# Changing a minibinder against RsfS

The target is ribosomal silencing factor RsfS from the Bacteroidota/Chlorobiota group.

Target sequence: MLASFCAKITEEKLAHEVLILNLTEIEVSPSDYFVICSCDSDVQIAAVVDEIMFECRESDIKKPRVEGLKGGTWVILDFFDVVVHVMHKKARDFYKLEKLWGDAVFSKLSKSGRTITIKNDELKSLLM

Starting binder: SPFFYAARFFLPRAIERLRAKGGISPELIKKIKEIAEKYLQYMKDGNDAEEDIAEIQRRIDALN

Here is the predicted structure of the unmutated complex.
């Protein structure tokens, strides 16, 4: 699954607060999934983006459209059905993208790499 | 800004996806407009250039 594939790569490059948003129940969503992650620096953002592009080549996955790379604080990798948001932690906190899409089904990766749906009190804390 | 990009591509993509599923209604166009207006507010809060804000406003106003 492309969304979890990208999410795993962001974690391997030490991005944090990695979330998978399932938007398929939202009628007017621009894609089926978002992947959102936080990085500590523009250097780390670039490294995450480069690794996703490398792994796409190695796996014969069609390259995404990349936007925002020159700005350095928030990069979008647009696979059409999956959109990956690689954000500086300051941009993540300012824009609160997960609140805008709060009706999505939220997931995270376990330490073993499994996708775990976020529910109940953990979801409430995430969206506060 | 990424919100300018998202607003420029989100609006037509959401419409394109709904048309591919067999149609779009005025009710769904209204929902797309509401999301685009939230993106526009983020552009304002982030101090995007006024000409970019005006362009997204014009695109929102043109949705019918």
């Amino acid at each position: 699954m492309l969304a979890s594939f990208c999410a795993k790569i962001t974690e391997e490059k030490l991005a944090h607060e990695v979330l998978i948003l399932n938007l398929t129940e939202i009628e007017v969503s621009p894609s089926d999934y978002f992947v959102i992650c936080s990085c500590d620096s523009d250097v780390q953002i670039a490294a995450v983006v480069d690794e996703i592009m490398f792994e796409c080549r190695e796996s014969d996955i069609k390259k995404p459209r990349v936007e925002g790379l020159k700005g350095g604080t928030w990069v979008i990798l647009d696979f059409f059905d999956v959109v990956v948001h690689v954000m500086h932690k300051k941009a993540r906190d300012f824009y609160k993208l997960e609140k805008l899409w709060g009706d999505a089904v939220f997931s995270k990766l376990s330490k073993s790499g499994r996708t775990i749906t976020i529910k109940n009190d953990e979801l409430k804390s995430l969206l506060m | 800004s990424p919100f300018f990009y998202a607003a420029r591509f989100f609006l037509p993509r959401a419409i394109e996806r709904l048309r591919a599923k067999g149609g779009i209604s005025p009710e769904l166009i209204k929902k797309i407009k509401e999301i685009a207006e939230k993106y526009l507010q983020y552009m304002k809060d982030g101090n995007d250039a006024e000409e970019d804000i005006a362009e997204i406003q014009r695109r929102i106003d043109a949705l019918n």

All structures and binding effects described here are computed predictions, not measurements.

## Design 1: R13V

In the starting binder, our first baseline, Arg13 on helix 1 touches target Pro30 and Phe80 and forms a salt bridge with Asp78. What does valine do here?

Prediction: Predicted binding is reduced, and the binder cannot be placed reliably. Valine probably lacks the reach and charge to engage this patch. Arg13 stays.

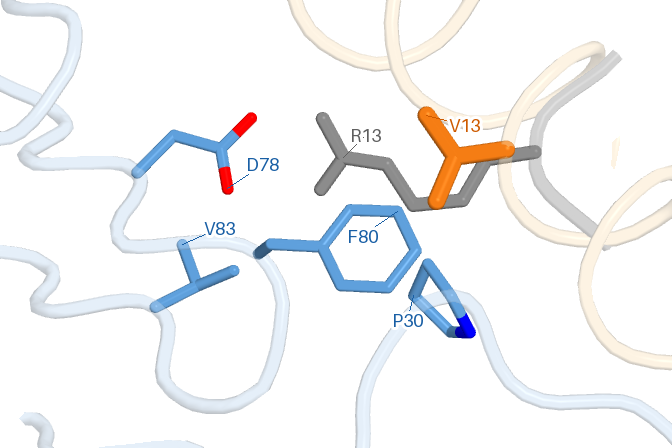
R13V beside target Pro30, Asp78 and Phe80, with the old side chain gray, the new orange and target residues blue. Only one of the repeated predictions is pictured each time, with dashes for its possible hydrogen bonds; the text follows the consensus of the predictions, so the two can differ.

## Design 2: I35R

Binder Ile35, on helix 2, rests against target Val28 and Trp101. What if it becomes arginine?

Prediction: The design ranks about level, so Ile35 stays. Arginine keeps target Trp101, hydrogen-bonds to Leu100's backbone and pairs with Asp103, perhaps offsetting the lost Val28 contact.

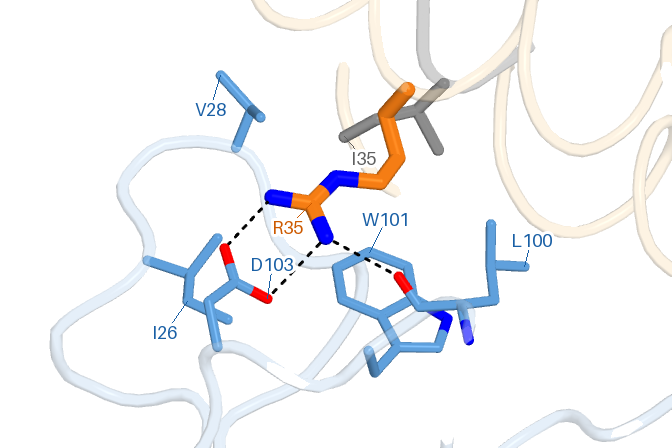
I35R with target Val28, Leu100, Trp101 and Asp103.

## Design 3: R13Q, I35A, D45A

Binder Arg13 pairs with target Asp78, Ile35 meets target Val28 and Trp101, and Asp45 on helix 2 grazes target Phe94. How do glutamine and two alanines fare?

Prediction: This design ranks lower and is dropped. No dependable pose emerges. Lost charge pairing and nonpolar surface could both contribute.

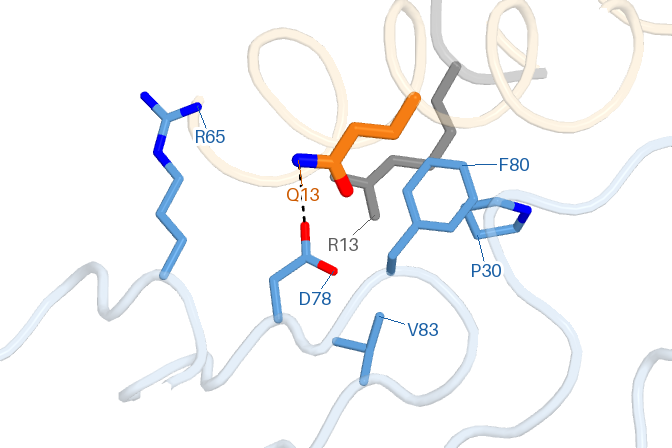
R13Q near target Pro30, Asp78 and Phe80.

## Design 4: F9L, R13A, Y42M

Binder Phe9 on helix 1 skims target Arg65, Arg13 pairs with target Asp78, and Tyr42 on helix 2 contacts target Leu100. What follows from changing all three?

Prediction: Predicted binding is essentially unchanged, and the baseline stands. Leu9 reaches target Asp78 and Val83, Ala13 retains target Pro30, and Met42 finds target Tyr95. This packing may offset the lost salt bridges to target Asp78 and Asp81.

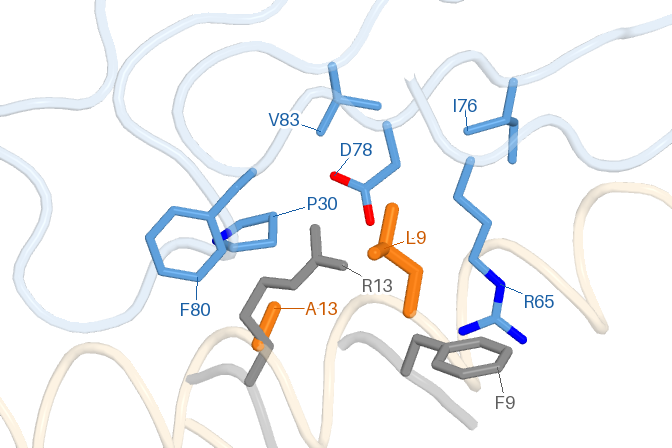
R13A and F9L with target Pro30, Arg65, Asp78 and Val83.

## Design 5: G46V

Binder Gly46, on helix 2, hardly reaches target Phe94 and Tyr95. Does adding a side chain matter?

Prediction: The ranking holds, and Gly46 remains. Valine touches target Tyr95 and binder Tyr5 gains target Arg65, apparently to little effect.

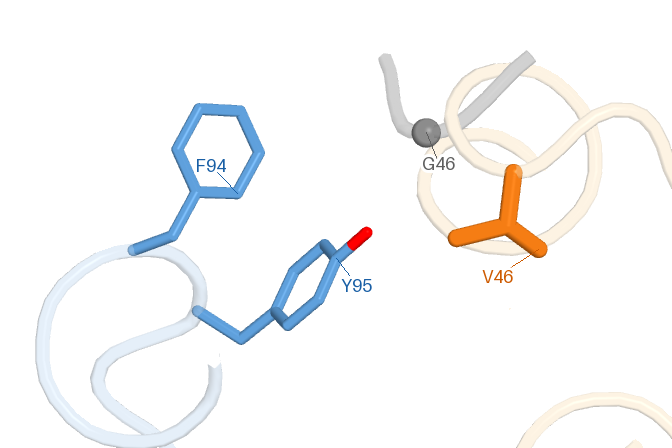
G46V beside target Phe94 and Tyr95.

## Design 6: A14I

On helix 1, binder Ala14 brushes target Val28 and Ser29. What does the bulkier isoleucine do?

Prediction: Predicted binding stays similar, so Ala14 is retained. Isoleucine lies against target Val28, Ser29 and Pro30, but binder Leu28 loses target Val28, possibly an even trade.

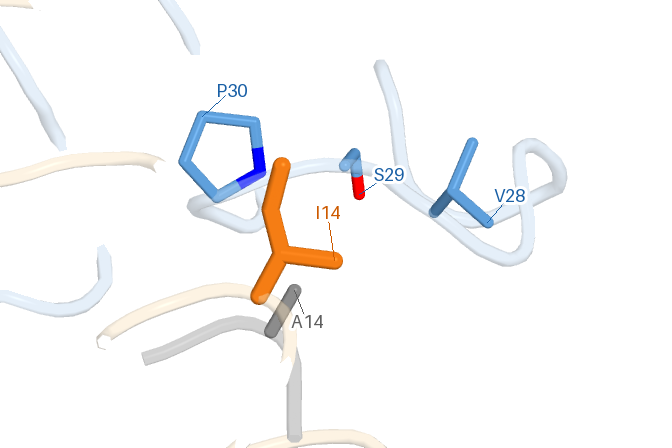
A14I with target Val28, Ser29 and Pro30.

## Design 7: R13K

Binder Arg13 spans target Pro30, Phe80 and Asp78. What happens with lysine?

Prediction: It ranks alongside the baseline and is not adopted. Lysine preserves the packing and salt bridge and hydrogen-bonds to the backbones of target Pro30 and Phe80, suggesting that either long, positive side chain fits.

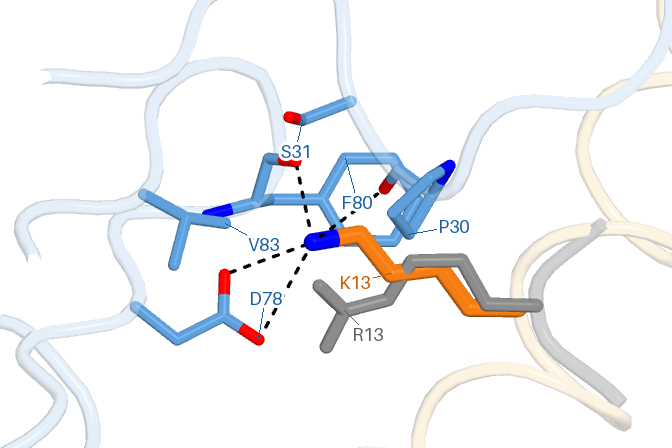
R13K among target Pro30, Asp78 and Phe80.

## Design 8: Y5R

Binder Tyr5, on helix 1, contacts target Glu67 and Ile76 and hydrogen-bonds to Asp78. How does arginine compare?

Prediction: Predicted binding is about the same, and Tyr5 stays. Arginine exchanges those contacts for target Gly68, while binder Phe9 picks up target Asp78, perhaps compensating.

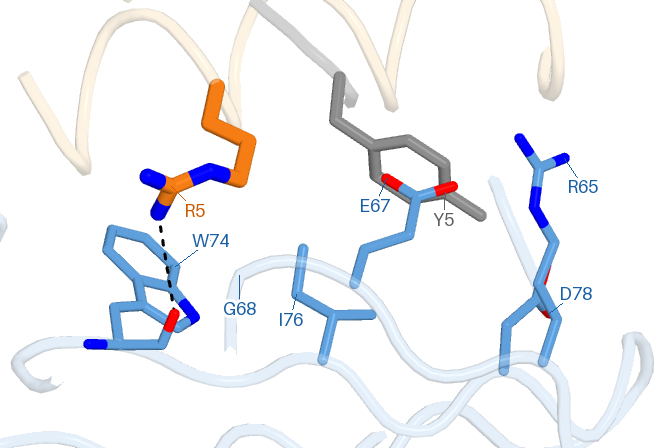
Y5R with target Glu67, Gly68, Ile76 and Asp78.

## Design 9: Y42M

Binder Tyr42 leans on target Leu100. What does methionine do on its own?

Prediction: Predicted binding is improved, making this the baseline. Met42 meets target Tyr95, while binder Tyr5 and Tyr39 gain packing against target Arg65 and Trp101, respectively. A flexible, nonpolar chain may fit this hydrophobic surface better than a rigid ring.

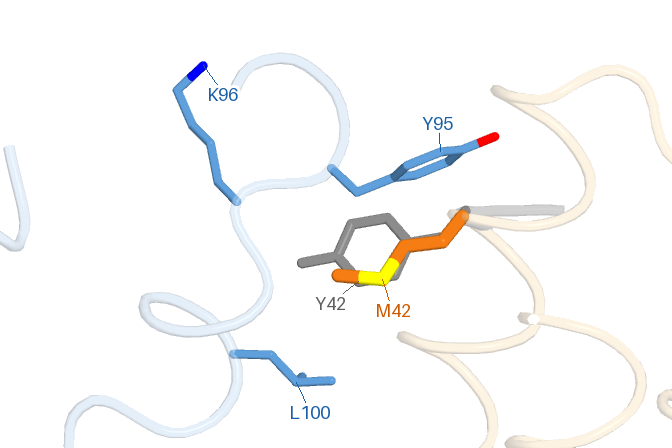
Y42M beside target Tyr95 and Leu100.

## Design 10: F3Y, I35V, Y39I

Binder Phe3 on helix 1 touches target Trp74 and Tyr95. On helix 2, Ile35 meets target Val28 and Trp101, and Tyr39 meets target Leu100 and Trp101. What if all three change?

Prediction: The combination ranks lower and is discarded. Tyr3 hydrogen-bonds to target Tyr95's backbone but leaves Trp74, Val35 loses target Val28, and Ile39 loses both packing and a hydrogen bond with target Trp101. Any of these losses could matter.

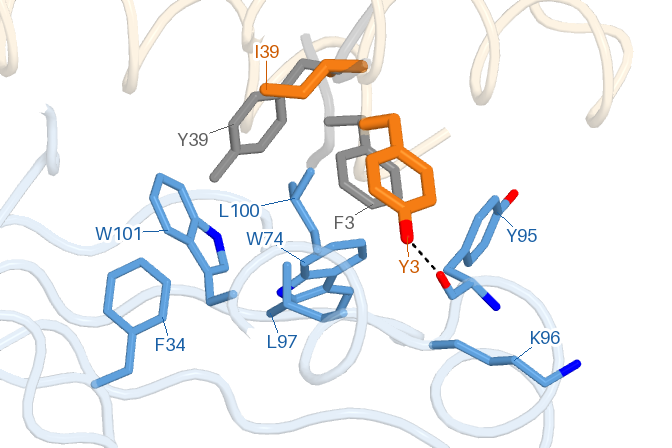
F3Y and Y39I with target Trp74, Tyr95, Leu100 and Trp101.

## Design 11: R17Y, K38F, Y39I

Binder Arg17, on helix 1, forms salt bridges with target Asp32 and Asp81. On helix 2, Lys38 and Tyr39 both touch target Leu100. How do uncharged replacements fare?

Prediction: Predicted binding is reduced, so the baseline holds. Tyr17 hydrogen-bonds to both aspartates, but Phe38 and Ile39 make no lasting contact. The binder shifts, and its Pro2 and Phe3 leave target Trp74. Lost charge pairing and packing may share the blame.

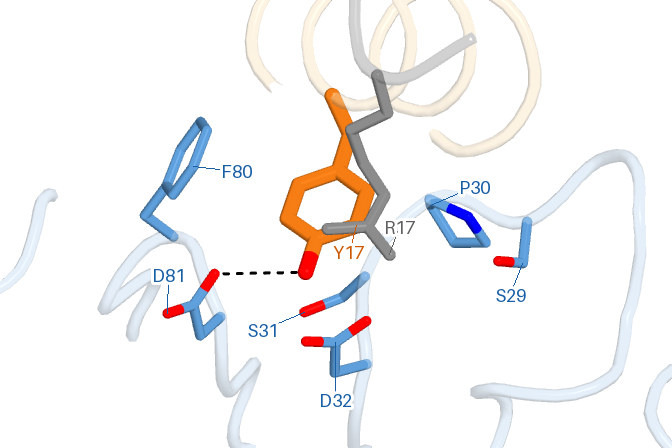
R17Y with target Pro30, Asp32, Phe80 and Asp81.

## Design 12: P2E

Binder Pro2 begins helix 1 against target Trp74 and Ile76. What does glutamate bring?

Prediction: The rank is effectively unchanged, and Pro2 stays. Glutamate keeps only target Trp74, suggesting that the Ile76 contact is dispensable here.

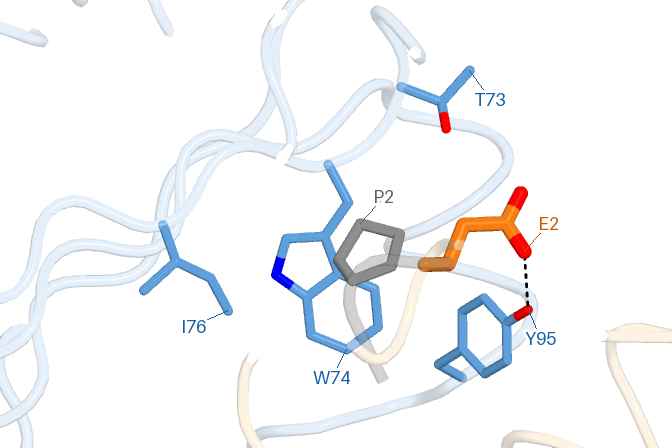
P2E beside target Trp74 and Ile76.

## Design 13: F10I

Binder Phe10, on helix 1, rests on target Pro30. What if isoleucine replaces the ring?

Prediction: The design ranks far higher and becomes the baseline. Ile10 keeps target Pro30 and adds the strand residues Asp78 and Val83. Target Val28 gains binder Ala14 and Leu28 while losing Ile35. The compact, branched side chain may let the helix seat more snugly.

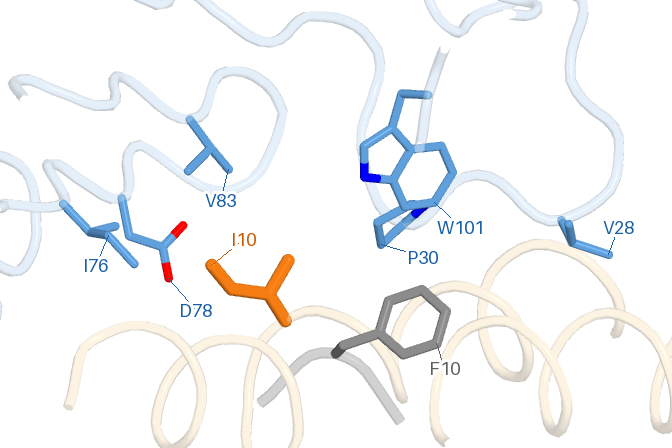
F10I among target Pro30, Asp78 and Val83.

## Design 14: F3L, A6V, Y39L

Binder Phe3 touches target Trp74 and Tyr95, Ala6 on helix 1 lacks a consistent partner, and Tyr39 touches target Leu100 and hydrogen-bonds to Trp101. What do three aliphatic replacements do?

Prediction: Predicted binding is greatly improved, and all three enter the baseline. The leucines preserve the packing without that hydrogen bond, Val6 grazes target Ile76 and His85, and binder Ile10 trades target Asp78 for Phe34. A closer nonpolar fit is plausible, though no single change can be credited.

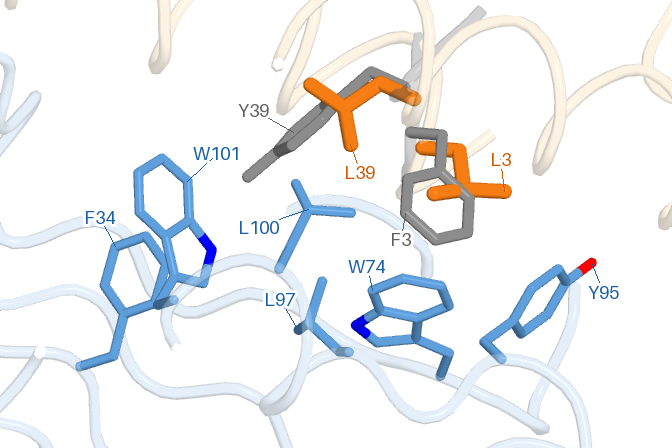
F3L and Y39L with target Trp74, Tyr95, Leu100 and Trp101.

## Design 15: L3Y, L39Y, D45T

Binder Leu3 contacts target Trp74 and Tyr95, Leu39 contacts target Leu100, and Asp45 contacts target Phe94. How do two tyrosines and a threonine compare?

Prediction: They rank far lower and are not kept. All three retain those partners, and Tyr39 regains its hydrogen bond to target Trp101, so their contacts explain little. Binder Ile10 loses target Phe34 and binder Met42 loses target Leu100, hinting at disturbed packing nearby.

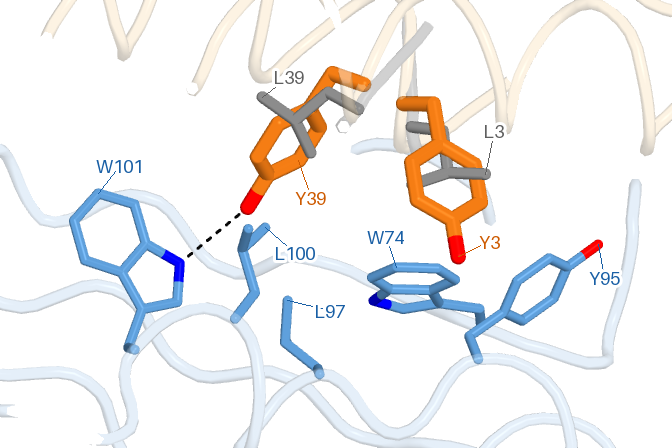
L3Y and L39Y beside target Trp74, Tyr95, Leu100 and Trp101.

## Design 16: G46A

Binder Gly46 still only skims target Phe94 and Tyr95. Does a methyl group make a difference?

Prediction: Predicted binding holds steady, and glycine remains. Like valine earlier, alanine reaches target Tyr95, a contact that seems to add little.

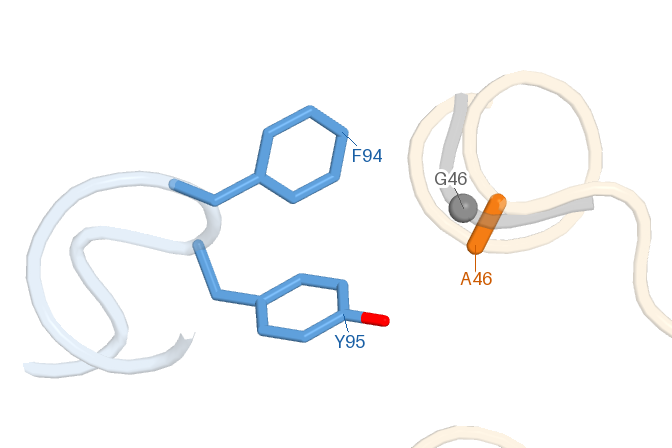
G46A near target Phe94 and Tyr95.

## Design 17: P2T, R17S, D45W

Binder Pro2 touches target Trp74 and Ile76, Arg17 engages the target loop from Ser29 to Asp32, and Asp45 meets target Phe94. What comes of replacing them?

Prediction: This design ranks lower and is set aside. Thr2 and Trp45 keep their partners, with Thr2 adding a hydrogen bond to target Trp74's backbone. Ser17 makes no stable contact, so losing arginine's hold on the loop is a likely cause, though it is not tested alone.

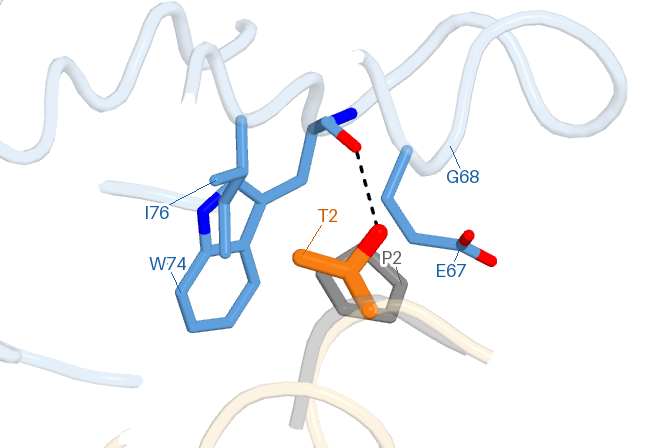
P2T with target Trp74 and Ile76.

## The resulting binder

Design 14 is the best overall, ranking far above the start with F3L, A6V, F10I, Y39L and Y42M. Its interface is predicted with confidence.

Final binder: SPLFYVARFILPRAIERLRAKGGISPELIKKIKEIAEKLLQMMKDGNDAEEDIAEIQRRIDALN

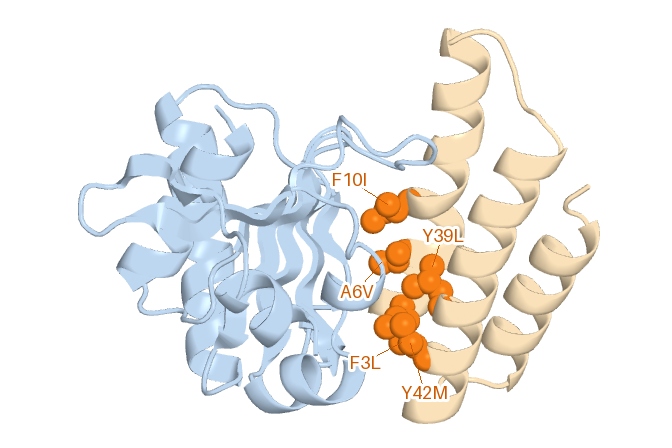
The final complex, with the target pale blue, the binder pale orange and side chains that differ from the start as orange spheres.

## What does RsfS want from a binder?

The predictions favor aliphatic side chains at several positions that start out aromatic. The clearest cases, each tested alone, are binder Ile10 against target Pro30, Phe34 and Val83, and binder Met42 against target Tyr95 and Leu100. Binder Leu3, Val6 and Leu39 are favored as a group.

They also favor keeping long, positive side chains by the target's aspartates: arginine or lysine at binder position 13 for Asp78, and probably arginine at 17 for Asp32. Alanine at 13 is tolerated alongside F9L and Y42M. Binder positions 2, 5, 14, 35 and 46 accept the single changes tried, without gain.

The predictions argue against valine at binder position 13. Less certainly, because these changes come in combinations, they also discourage glutamine at 13, tyrosine at 3, isoleucine at 39 and replacing Arg17.